User: The target is a DUF4913 domain-containing protein from Streptomycetaceae: MSAGHGEGPTLDERVRRWEWFVSEVEEGFDTTWVWEYDQDIRCRDWLHDAWPILTERIRAHYQGELDALDDRFLAATAPIRPHGAGAVANPERWWRHRYPQRVSGTRREDHLPPTWSPTPAYVEL
The starting design is an antibody Fv: VH: QVQLQQSGPRLVRPSQTLSLTCAISGDSISKYRVYYSWIRQSPSRGLEWLGRTELVNSWINDYAVSVKSRITVNPDTSRNQFTLQLNSVTPEDTALYYCARTEHGTDPIDEVKFYWGQGTLVTVSS VL: QSALTQPASVSGSPGQSITISCTGTSSDSRRMYSVSWYQQHPDKAPKVLLYEVSERPSGVSSRFSGSKSGNTASLTISGLQAEDQADYHCSSRGDGFTVVFGGGTKLTVL

Predicted structure:
Amino acid sequence: MSAGHGEGPTLDERVRRWEWFVSEVEEGFDTTWVWEYDQDIRCRDWLHDAWPILTERIRAHYQGELDALDDRFLAATAPIRPHGAGAVANPERWWRHRYPQRVSGTRREDHLPPTWSPTPAYVEL
Amino acid sequence: QVQLQQSGPRLVRPSQTLSLTCAISGDSISKYRVYYSWIRQSPSRGLEWLGRTELVNSWINDYAVSVKSRITVNPDTSRNQFTLQLNSVTPEDTALYYCARTEHGTDPIDEVKFYWGQGTLVTVSS
Amino acid sequence: QSALTQPASVSGSPGQSITISCTGTSSDSRRMYSVSWYQQHPDKAPKVLLYEVSERPSGVSSRFSGSKSGNTASLTISGLQAEDQADYHCSSRGDGFTVVFGGGTKLTVL
Repeated sequence: MSAGHGEGPTLDERVRRWEWFVSEVEEGFDTTWVWEYDQDIRCRDWLHDAWPILTERIRAHYQGELDALDDRFLAATAPIRPHGAGAVANPERWWRHRYPQRVSGTRREDHLPPTWSPTPAYVEL
Repeated sequence: QVQLQQSGPRLVRPSQTLSLTCAISGDSISKYRVYYSWIRQSPSRGLEWLGRTELVNSWINDYAVSVKSRITVNPDTSRNQFTLQLNSVTPEDTALYYCARTEHGTDPIDEVKFYWGQGTLVTVSS
Repeated sequence: QSALTQPASVSGSPGQSITISCTGTSSDSRRMYSVSWYQQHPDKAPKVLLYEVSERPSGVSSRFSGSKSGNTASLTISGLQAEDQADYHCSSRGDGFTVVFGGGTKLTVL
């Protein structure tokens, strides 16, 4: 579980990581790092897994901010549509089934994950 | 088990091309979400990432700015290996050269796996 | 492009905890989430201890842990042992889908 509480990232560090990632996606996710996208989003998995074991006081302190960040992420992303019999794995981890609407960088559409369809809009940063 | 076996010359004269090979055993080189990289190490510059190749729809390459004009990393799928070519070498290219494989897995939550060759010391001198 | 700064050396006694820092520029805050740590014994290839700041591959002791604050990542080695004497390197994403390394830190176990 959270065995590294005293030696690992704090809750606040994970919220700040999520905030920063959401901002990056809103501005235009840099496709240079496309294969790290799934790794970059692990902070939100951690927040989900930790949430039930926090105290009520801590949850109350962060709940509003987390909800606001999640709403921003939803607005900045599009759903990854299942294809054929491809049911959504782990539906409770809804952030995993989203991809950026806006991207930047030099990777062309044929170098993006095929599940990012339709192709995100390219922006200049 | 995946293993990386390096080969190539240990002495290269200035202005020539340095060529090294990294052979992959235990798995195919033609895998999605896998990086094949060259890194070198010298006492004066420490570890230095040189470049990588990666299979997406086609093989794509990325190179360090410092060597971009002189480097090529080539996959050879028929031999299950990848090569480093570094043109116009100078004594400053003397280093211990490593190949590496970084495997992200097919499931987003899978552990990233790392494999390194044992290194090849290349001396550039007349 | 951003350089990663590490102390040239650190030392500690068996059983102590030590921390090695890896600092980028303030503009590299997101890139510091990509920090990996490597242990290198003499005449050996580097071995990955951590990736993505704090993710530990299978087979790496839980005595190795990682954290980040702003543009500084830290490797902490708890319960220091003689075999921890080695060089330690950090890396992160660089410009244009490149990778940059820190200068390395020599750890001496006294």
How does it sit on the target?

Expert: Every structure and binding outcome here comes from computation rather than experiment. H: and L: mark the binder's heavy and light chains, unprefixed residues are the target's, and numbering runs sequentially along each chain.

The heavy chain surrounds Trp35 with H:Tyr32, H:Arg33, H:Tyr35, H:Glu54 and H:Val56. The light chain rests L:Arg30 and L:Tyr33 against Trp20, and L:Arg93 and L:Phe97 against Trp33. Salt bridges link H:Arg33 to Asp38, H:Glu54 to Arg107, L:Glu55 to Arg42 and L:Arg93 to Asp40.

User: Does L:Glu52Arg make this binder stickier to the target?

Expert: No, it is predicted to be less sticky. The glutamate, in CDR-L2, lies against Gln39, while the variant has no reliable pose. Repulsion from nearby Arg17 and Arg42 is one possible cause.

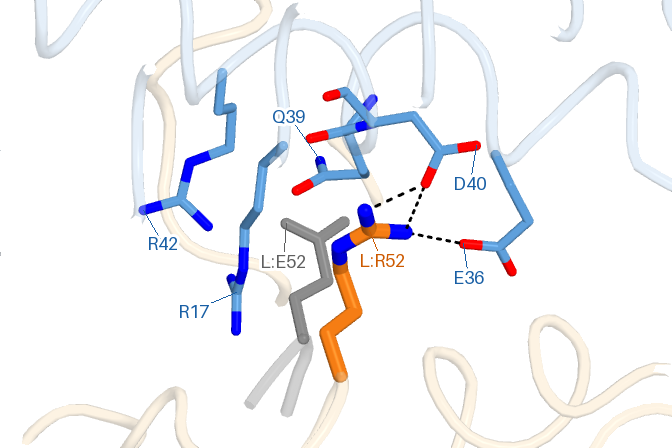
L:Glu52Arg is shown with Arg17, Gln39 and Arg42, the old side chain gray, the new one orange and target residues blue. In every panel, a dashed line is a polar contact in that particular model; the text follows the consensus of the predictions, so the two can differ.

User: Does H:Ser58Gly + L:Ser29Thr represent an improvement in binding?

Expert: No, a predicted regression. H:Ser58 only grazes His111, as L:Ser29 does Trp20. The variant cannot be placed confidently, so contacts leave the loss unexplained.

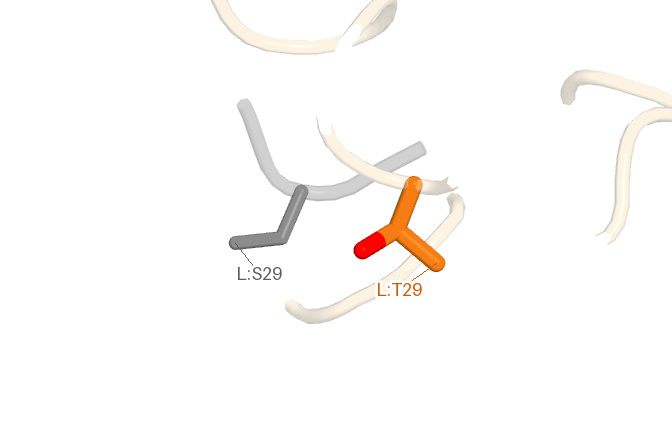
L:Ser29Thr is shown with no target residue close enough to draw.

User: Is binding better after H:Arg33Val + L:Arg30Tyr, or not?

Expert: Not better. It is computed to be worse. H:Arg33 lies on Trp35 and pairs with Asp38, while L:Arg30 meets Trp20 and Glu24. Removing two positive charges beside acidic residues may hurt, though there is no dependable pose to check.

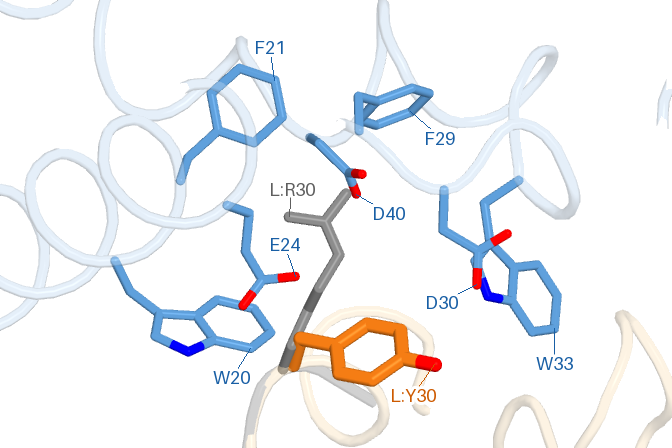
L:Arg30Tyr, with the variant laid onto the earlier pose, is shown near Trp20 and Glu24.

User: Does L:Glu52Tyr + L:Ser54Asp make the binder stickier?

Expert: Yes, far stickier by prediction, and this becomes the running best. L:Tyr52 keeps the Gln39 contact and adds packing and a hydrogen bond with Asp40. L:Asp54 trades serine's contact with Pro9 for salt bridges to Arg14 and Arg17, despite nearby Glu13. H:Val112 also reaches Gln39. Broader packing and charge pairing plausibly help, but the step does not separate them.

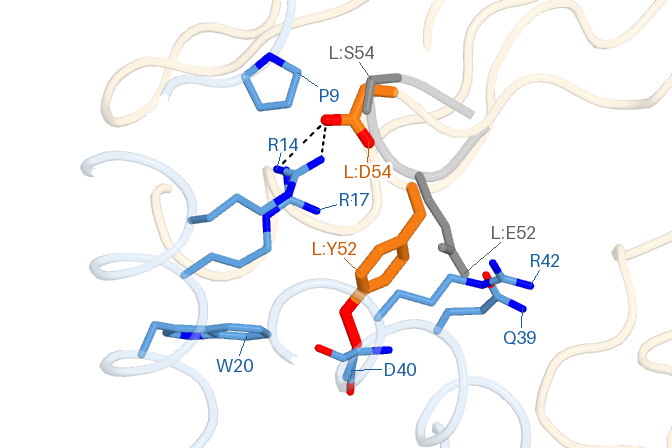
L:Glu52Tyr + L:Ser54Asp is shown with Arg14, Arg17, Gln39 and Asp40.

User: Is adding L:Phe97Gly an improvement?

Expert: Yes, a predicted improvement, and it carries forward. In the running best, this CDR-L3 ring leans on Thr32, whereas glycine only brushes Thr32 and Trp33. H:Arg52 now meets Trp33, H:Ile60 meets Arg107, and H:Arg33 hydrogen-bonds to the Trp35 backbone, although H:Tyr32 and H:Tyr35 lose their packing on Trp35. Removing bulk may let neighboring loops settle better.

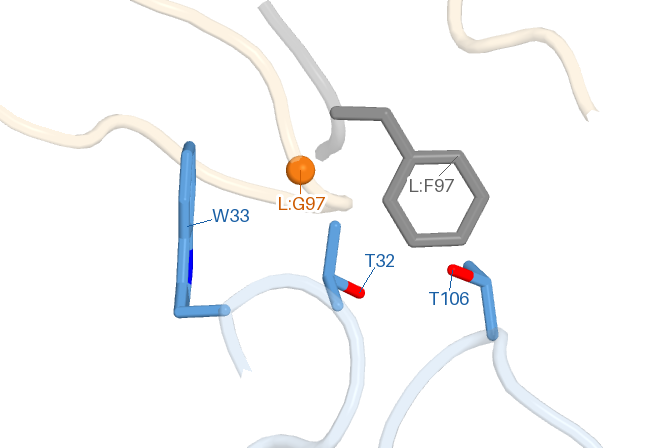
L:Phe97Gly is shown with Thr32, Trp33 and Thr106.

User: Is binding better after H:Val56Tyr + L:Gly97Ser?

Expert: No, it is modelled as worse. H:Tyr56 touches Trp35 and His111, just as valine does. L:Ser97 presses on Thr32, and H:Arg52 leaves Trp33. That fits a need for room at light position 97, though the larger tyrosine could also be responsible.

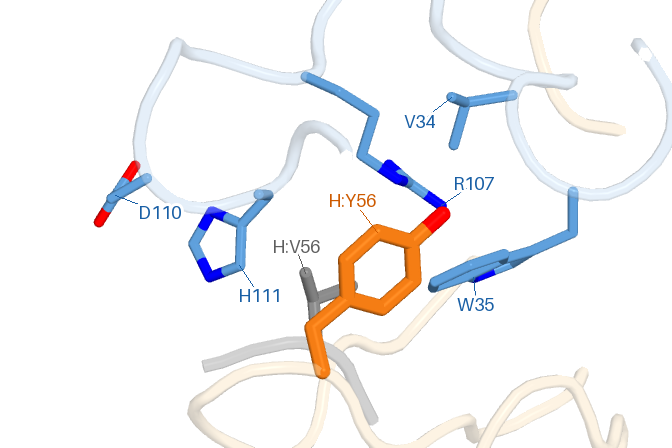
H:Val56Tyr is shown with Trp35, Arg107 and His111.

User: Does H:Arg33Gly + L:Tyr52Glu make it stickier?

Expert: No, less sticky in the prediction. Glycine gives up the Asp38 salt bridge and most contact with Trp35. L:Glu52 still touches Gln39, but loses the hydrogen bond that tyrosine makes to Glu36 in the running best and puts negative charge beside Asp40. Either mutation could be costly.

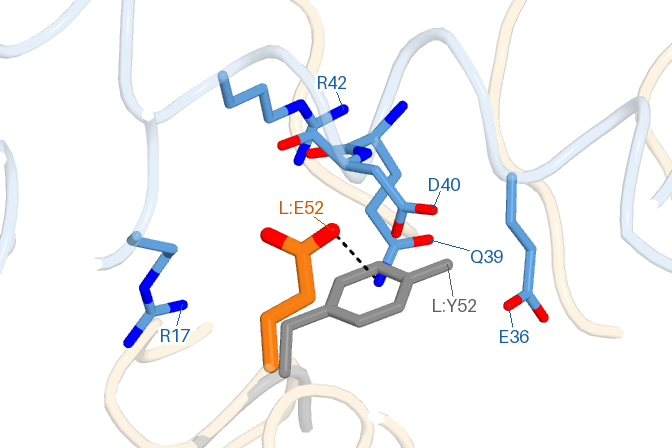
L:Tyr52Glu is shown with Glu36, Gln39 and Asp40.

User: Does H:Pro108Arg + L:Tyr33Glu represent an improvement?

Expert: No, a computed regression. The CDR-H3 proline rests on Arg96, while arginine finds no lasting partner. In CDR-L1, glutamate gains a salt bridge to Arg17 but loses tyrosine's packing on Trp20. The new charge pair apparently cannot offset the losses.

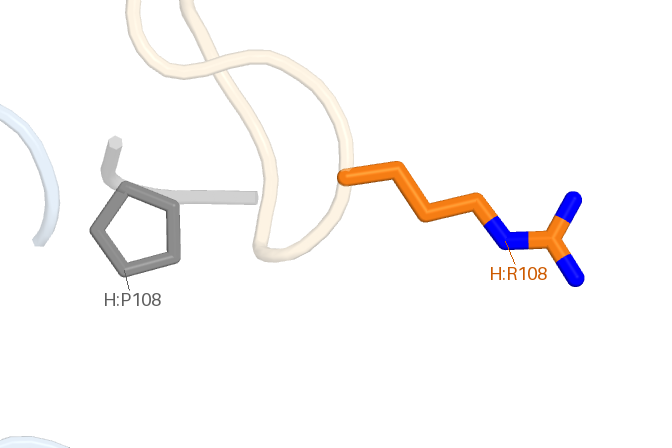
H:Pro108Arg is shown with the old binder laid onto the new pose and no target residue close enough to draw.

User: Is binding better after H:Arg33Gly + H:Asp107Gly, or not?

Expert: Not better; predicted binding is about unchanged, so the running best stays. Glycine again sheds arginine's hold on Trp35 and Asp38. H:Asp107 has no stable contact, and its replacement only skims Arg42 and Arg96. Either H:Arg33 matters less than its contacts suggest, or the second mutation compensates.

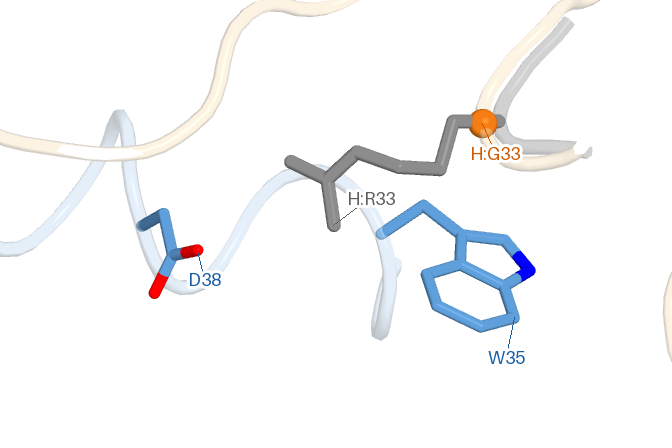
H:Arg33Gly is shown with Trp35 and Asp38.

User: Does H:Ile60Leu + L:Tyr52Glu make it stickier?

Expert: No, it is expected to be less sticky. Leucine keeps isoleucine's contacts with Arg107 and His111, while L:Glu52 again loses the Glu36 hydrogen bond and sits near Asp40. H:Arg52 also slips off Trp33. Repulsion between acids is a likely contributor, though not isolated here.

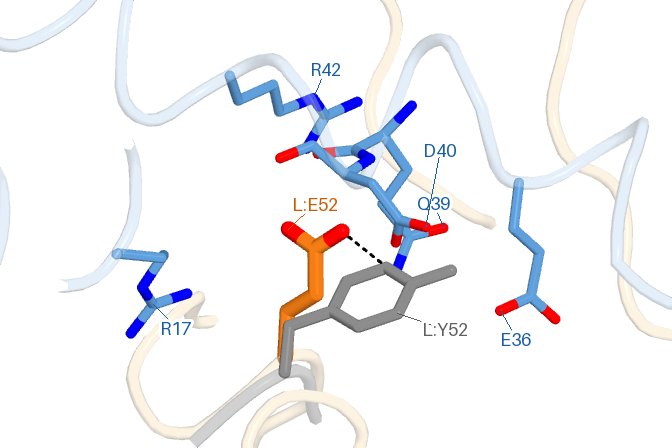
L:Tyr52Glu is shown among Arg17, Glu36, Gln39, Asp40 and Arg42.

User: Is the H:Arg33Ser + L:Tyr33Trp variant an improvement?

Expert: No, a modelled regression. Serine loses the Asp38 salt bridge and scarcely reaches Trp35. Tryptophan keeps tyrosine's contacts with Arg17 and Trp20 and adds Arg16. Since an earlier variant loses H:Arg33 at no clear cost, the bulkier ring may share the blame.

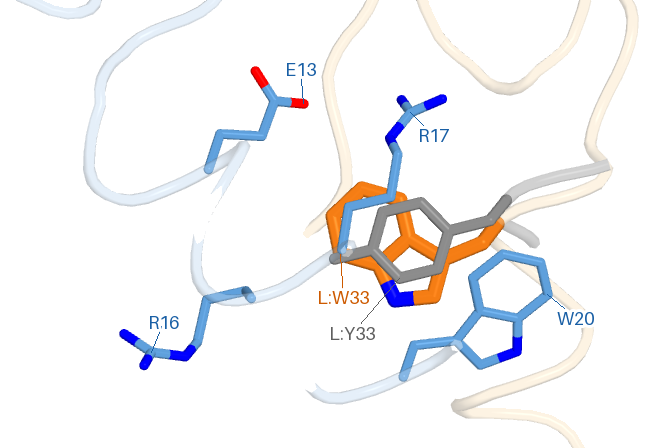
L:Tyr33Trp is shown with Arg16, Arg17 and Trp20.

User: Is binding better after H:Arg52His + L:Val53Asp?

Expert: No, it is predicted to be far worse. In CDR-H2, histidine loses arginine's packing on Trp33. L:Asp53 forms a salt bridge with Arg17, which valine hardly reaches, but the backbone of L:Tyr52 loses its hydrogen bond to that residue. H:Tyr35 also lets go of Glu36, suggesting disruption across both chains.

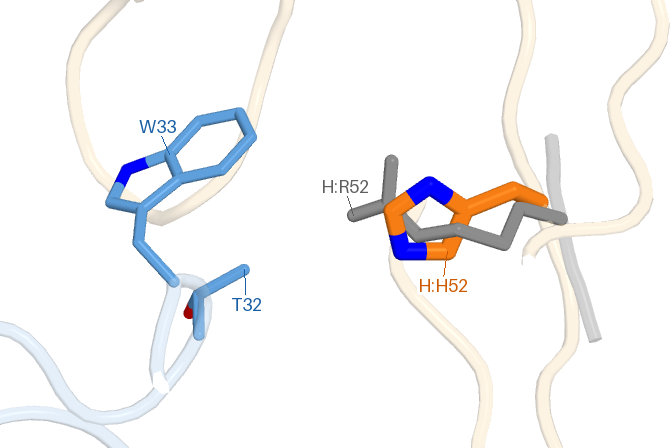
H:Arg52His is shown with Thr32 and Trp33.

User: Does H:Tyr35Phe + H:Arg52His make it stickier?

Expert: No, less sticky as computed. Phenylalanine lacks the hydroxyl that bonds to Glu36 and lies against Trp35 instead. Histidine again makes no stable contact. Both histidine variants fall behind, which suggests that arginine's reach to Trp33 matters, although neither tests it alone.

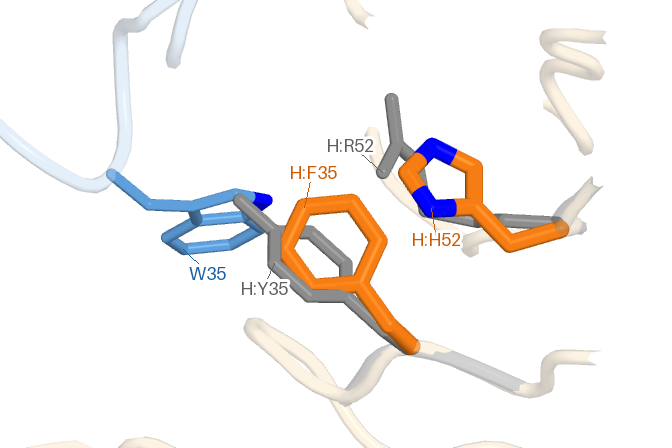
H:Tyr35Phe + H:Arg52His is shown with Trp35, the old binder laid onto the new pose.

User: Does H:Tyr32Asp + H:Glu54Tyr represent an improvement?

Expert: Yes, a predicted improvement, and it becomes the running best. H:Tyr32 has no steady contact beforehand, whereas aspartate touches Trp35. H:Tyr54 packs against Trp35, giving up glutamate's hydrogen bond to it and salt bridge to Arg107. H:Tyr35 switches its hydrogen bonding from Glu36 to the backbone of Thr32, Val34 and Trp35, and H:Arg52 no longer sits near the like charge of Arg107. A snugger fit around Trp35 may explain the pair's gain.

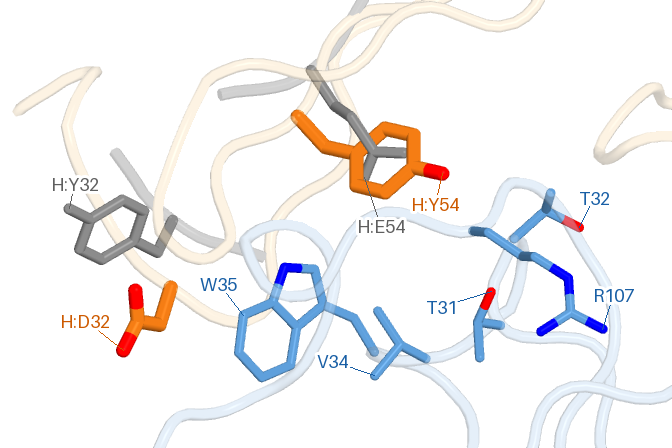
H:Tyr32Asp + H:Glu54Tyr is shown with Thr32, Val34, Trp35 and Arg107.

User: Is binding better after H:Tyr54Met, or not?

Expert: Not better. The prediction is worse. Methionine still touches Trp35, but H:Tyr35 returns from the target backbone to Glu36, and H:Arg52 is again close to Arg107. This single mutation suggests that the tyrosine supports the surrounding arrangement in a way that a flexible side chain does not.

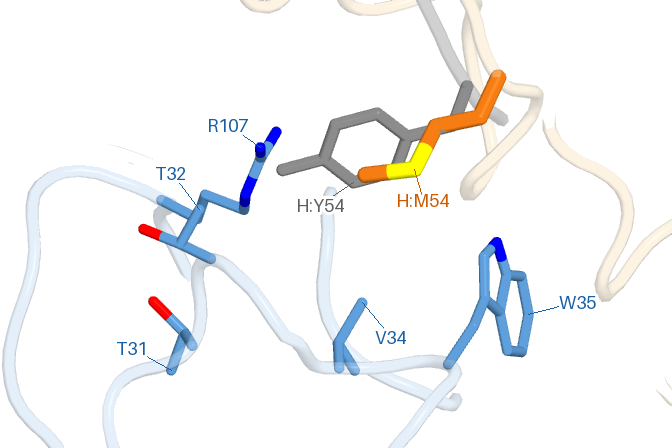
H:Tyr54Met is shown with Thr32, Val34, Trp35 and Arg107.

User: Which design ranks highest overall?

Expert: The one carrying H:Tyr32Asp + H:Glu54Tyr + L:Glu52Tyr + L:Ser54Asp + L:Phe97Gly. It is predicted to bind far better than the start, with a confidently modelled interface.

Its sequence is: VH: QVQLQQSGPRLVRPSQTLSLTCAISGDSISKDRVYYSWIRQSPSRGLEWLGRTYLVNSWINDYAVSVKSRITVNPDTSRNQFTLQLNSVTPEDTALYYCARTEHGTDPIDEVKFYWGQGTLVTVSS VL: QSALTQPASVSGSPGQSITISCTGTSSDSRRMYSVSWYQQHPDKAPKVLLYYVDERPSGVSSRFSGSKSGNTASLTISGLQAEDQADYHCSSRGDGGTVVFGGGTKLTVL

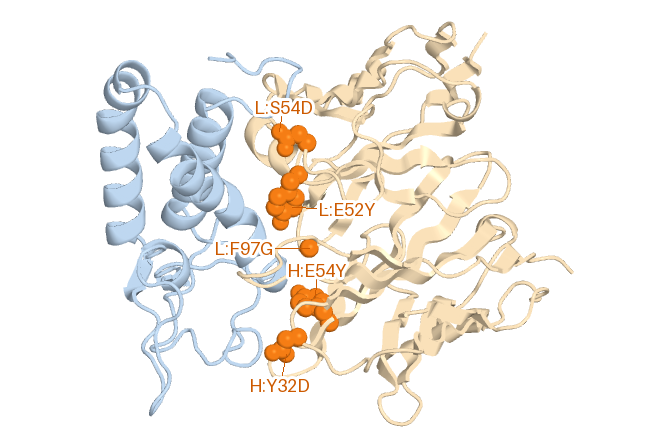
The whole final complex is shown with the target pale blue, the binder pale orange and side chains that differ from the start as orange spheres.

User: What does this target want from a binder?

Expert: The predictions favor enclosing Trp35 with tyrosine at H:54, compact residues such as H:Asp32 and H:Val56, and H:Tyr35 bonding to the target backbone. Beside Trp33, they favor the long H:Arg52 and a glycine at L:97 that leaves room.

Along the helices, they favor L:Tyr52 against Glu36 and Gln39, and L:Tyr33 against Arg17 and Trp20. Charges match locally in the top design: L:Asp54 pairs with Arg14 and Arg17, L:Glu55 with Arg42, L:Arg30 with Glu24 and Glu27, and L:Arg93 with Glu36 and Asp40. H:Arg33 pairs with Asp38 but may be dispensable.

The predictions disfavor glutamate or arginine at L:52, bulk at L:97, methionine at H:54 and probably histidine at H:52. Extra salt bridges to Arg17 bring no net gain when packing and hydrogen bonds are lost alongside them. Many of these preferences rest on paired mutations, so the firmest are glycine over phenylalanine at L:97, tyrosine over methionine at H:54, and avoiding arginine at L:52.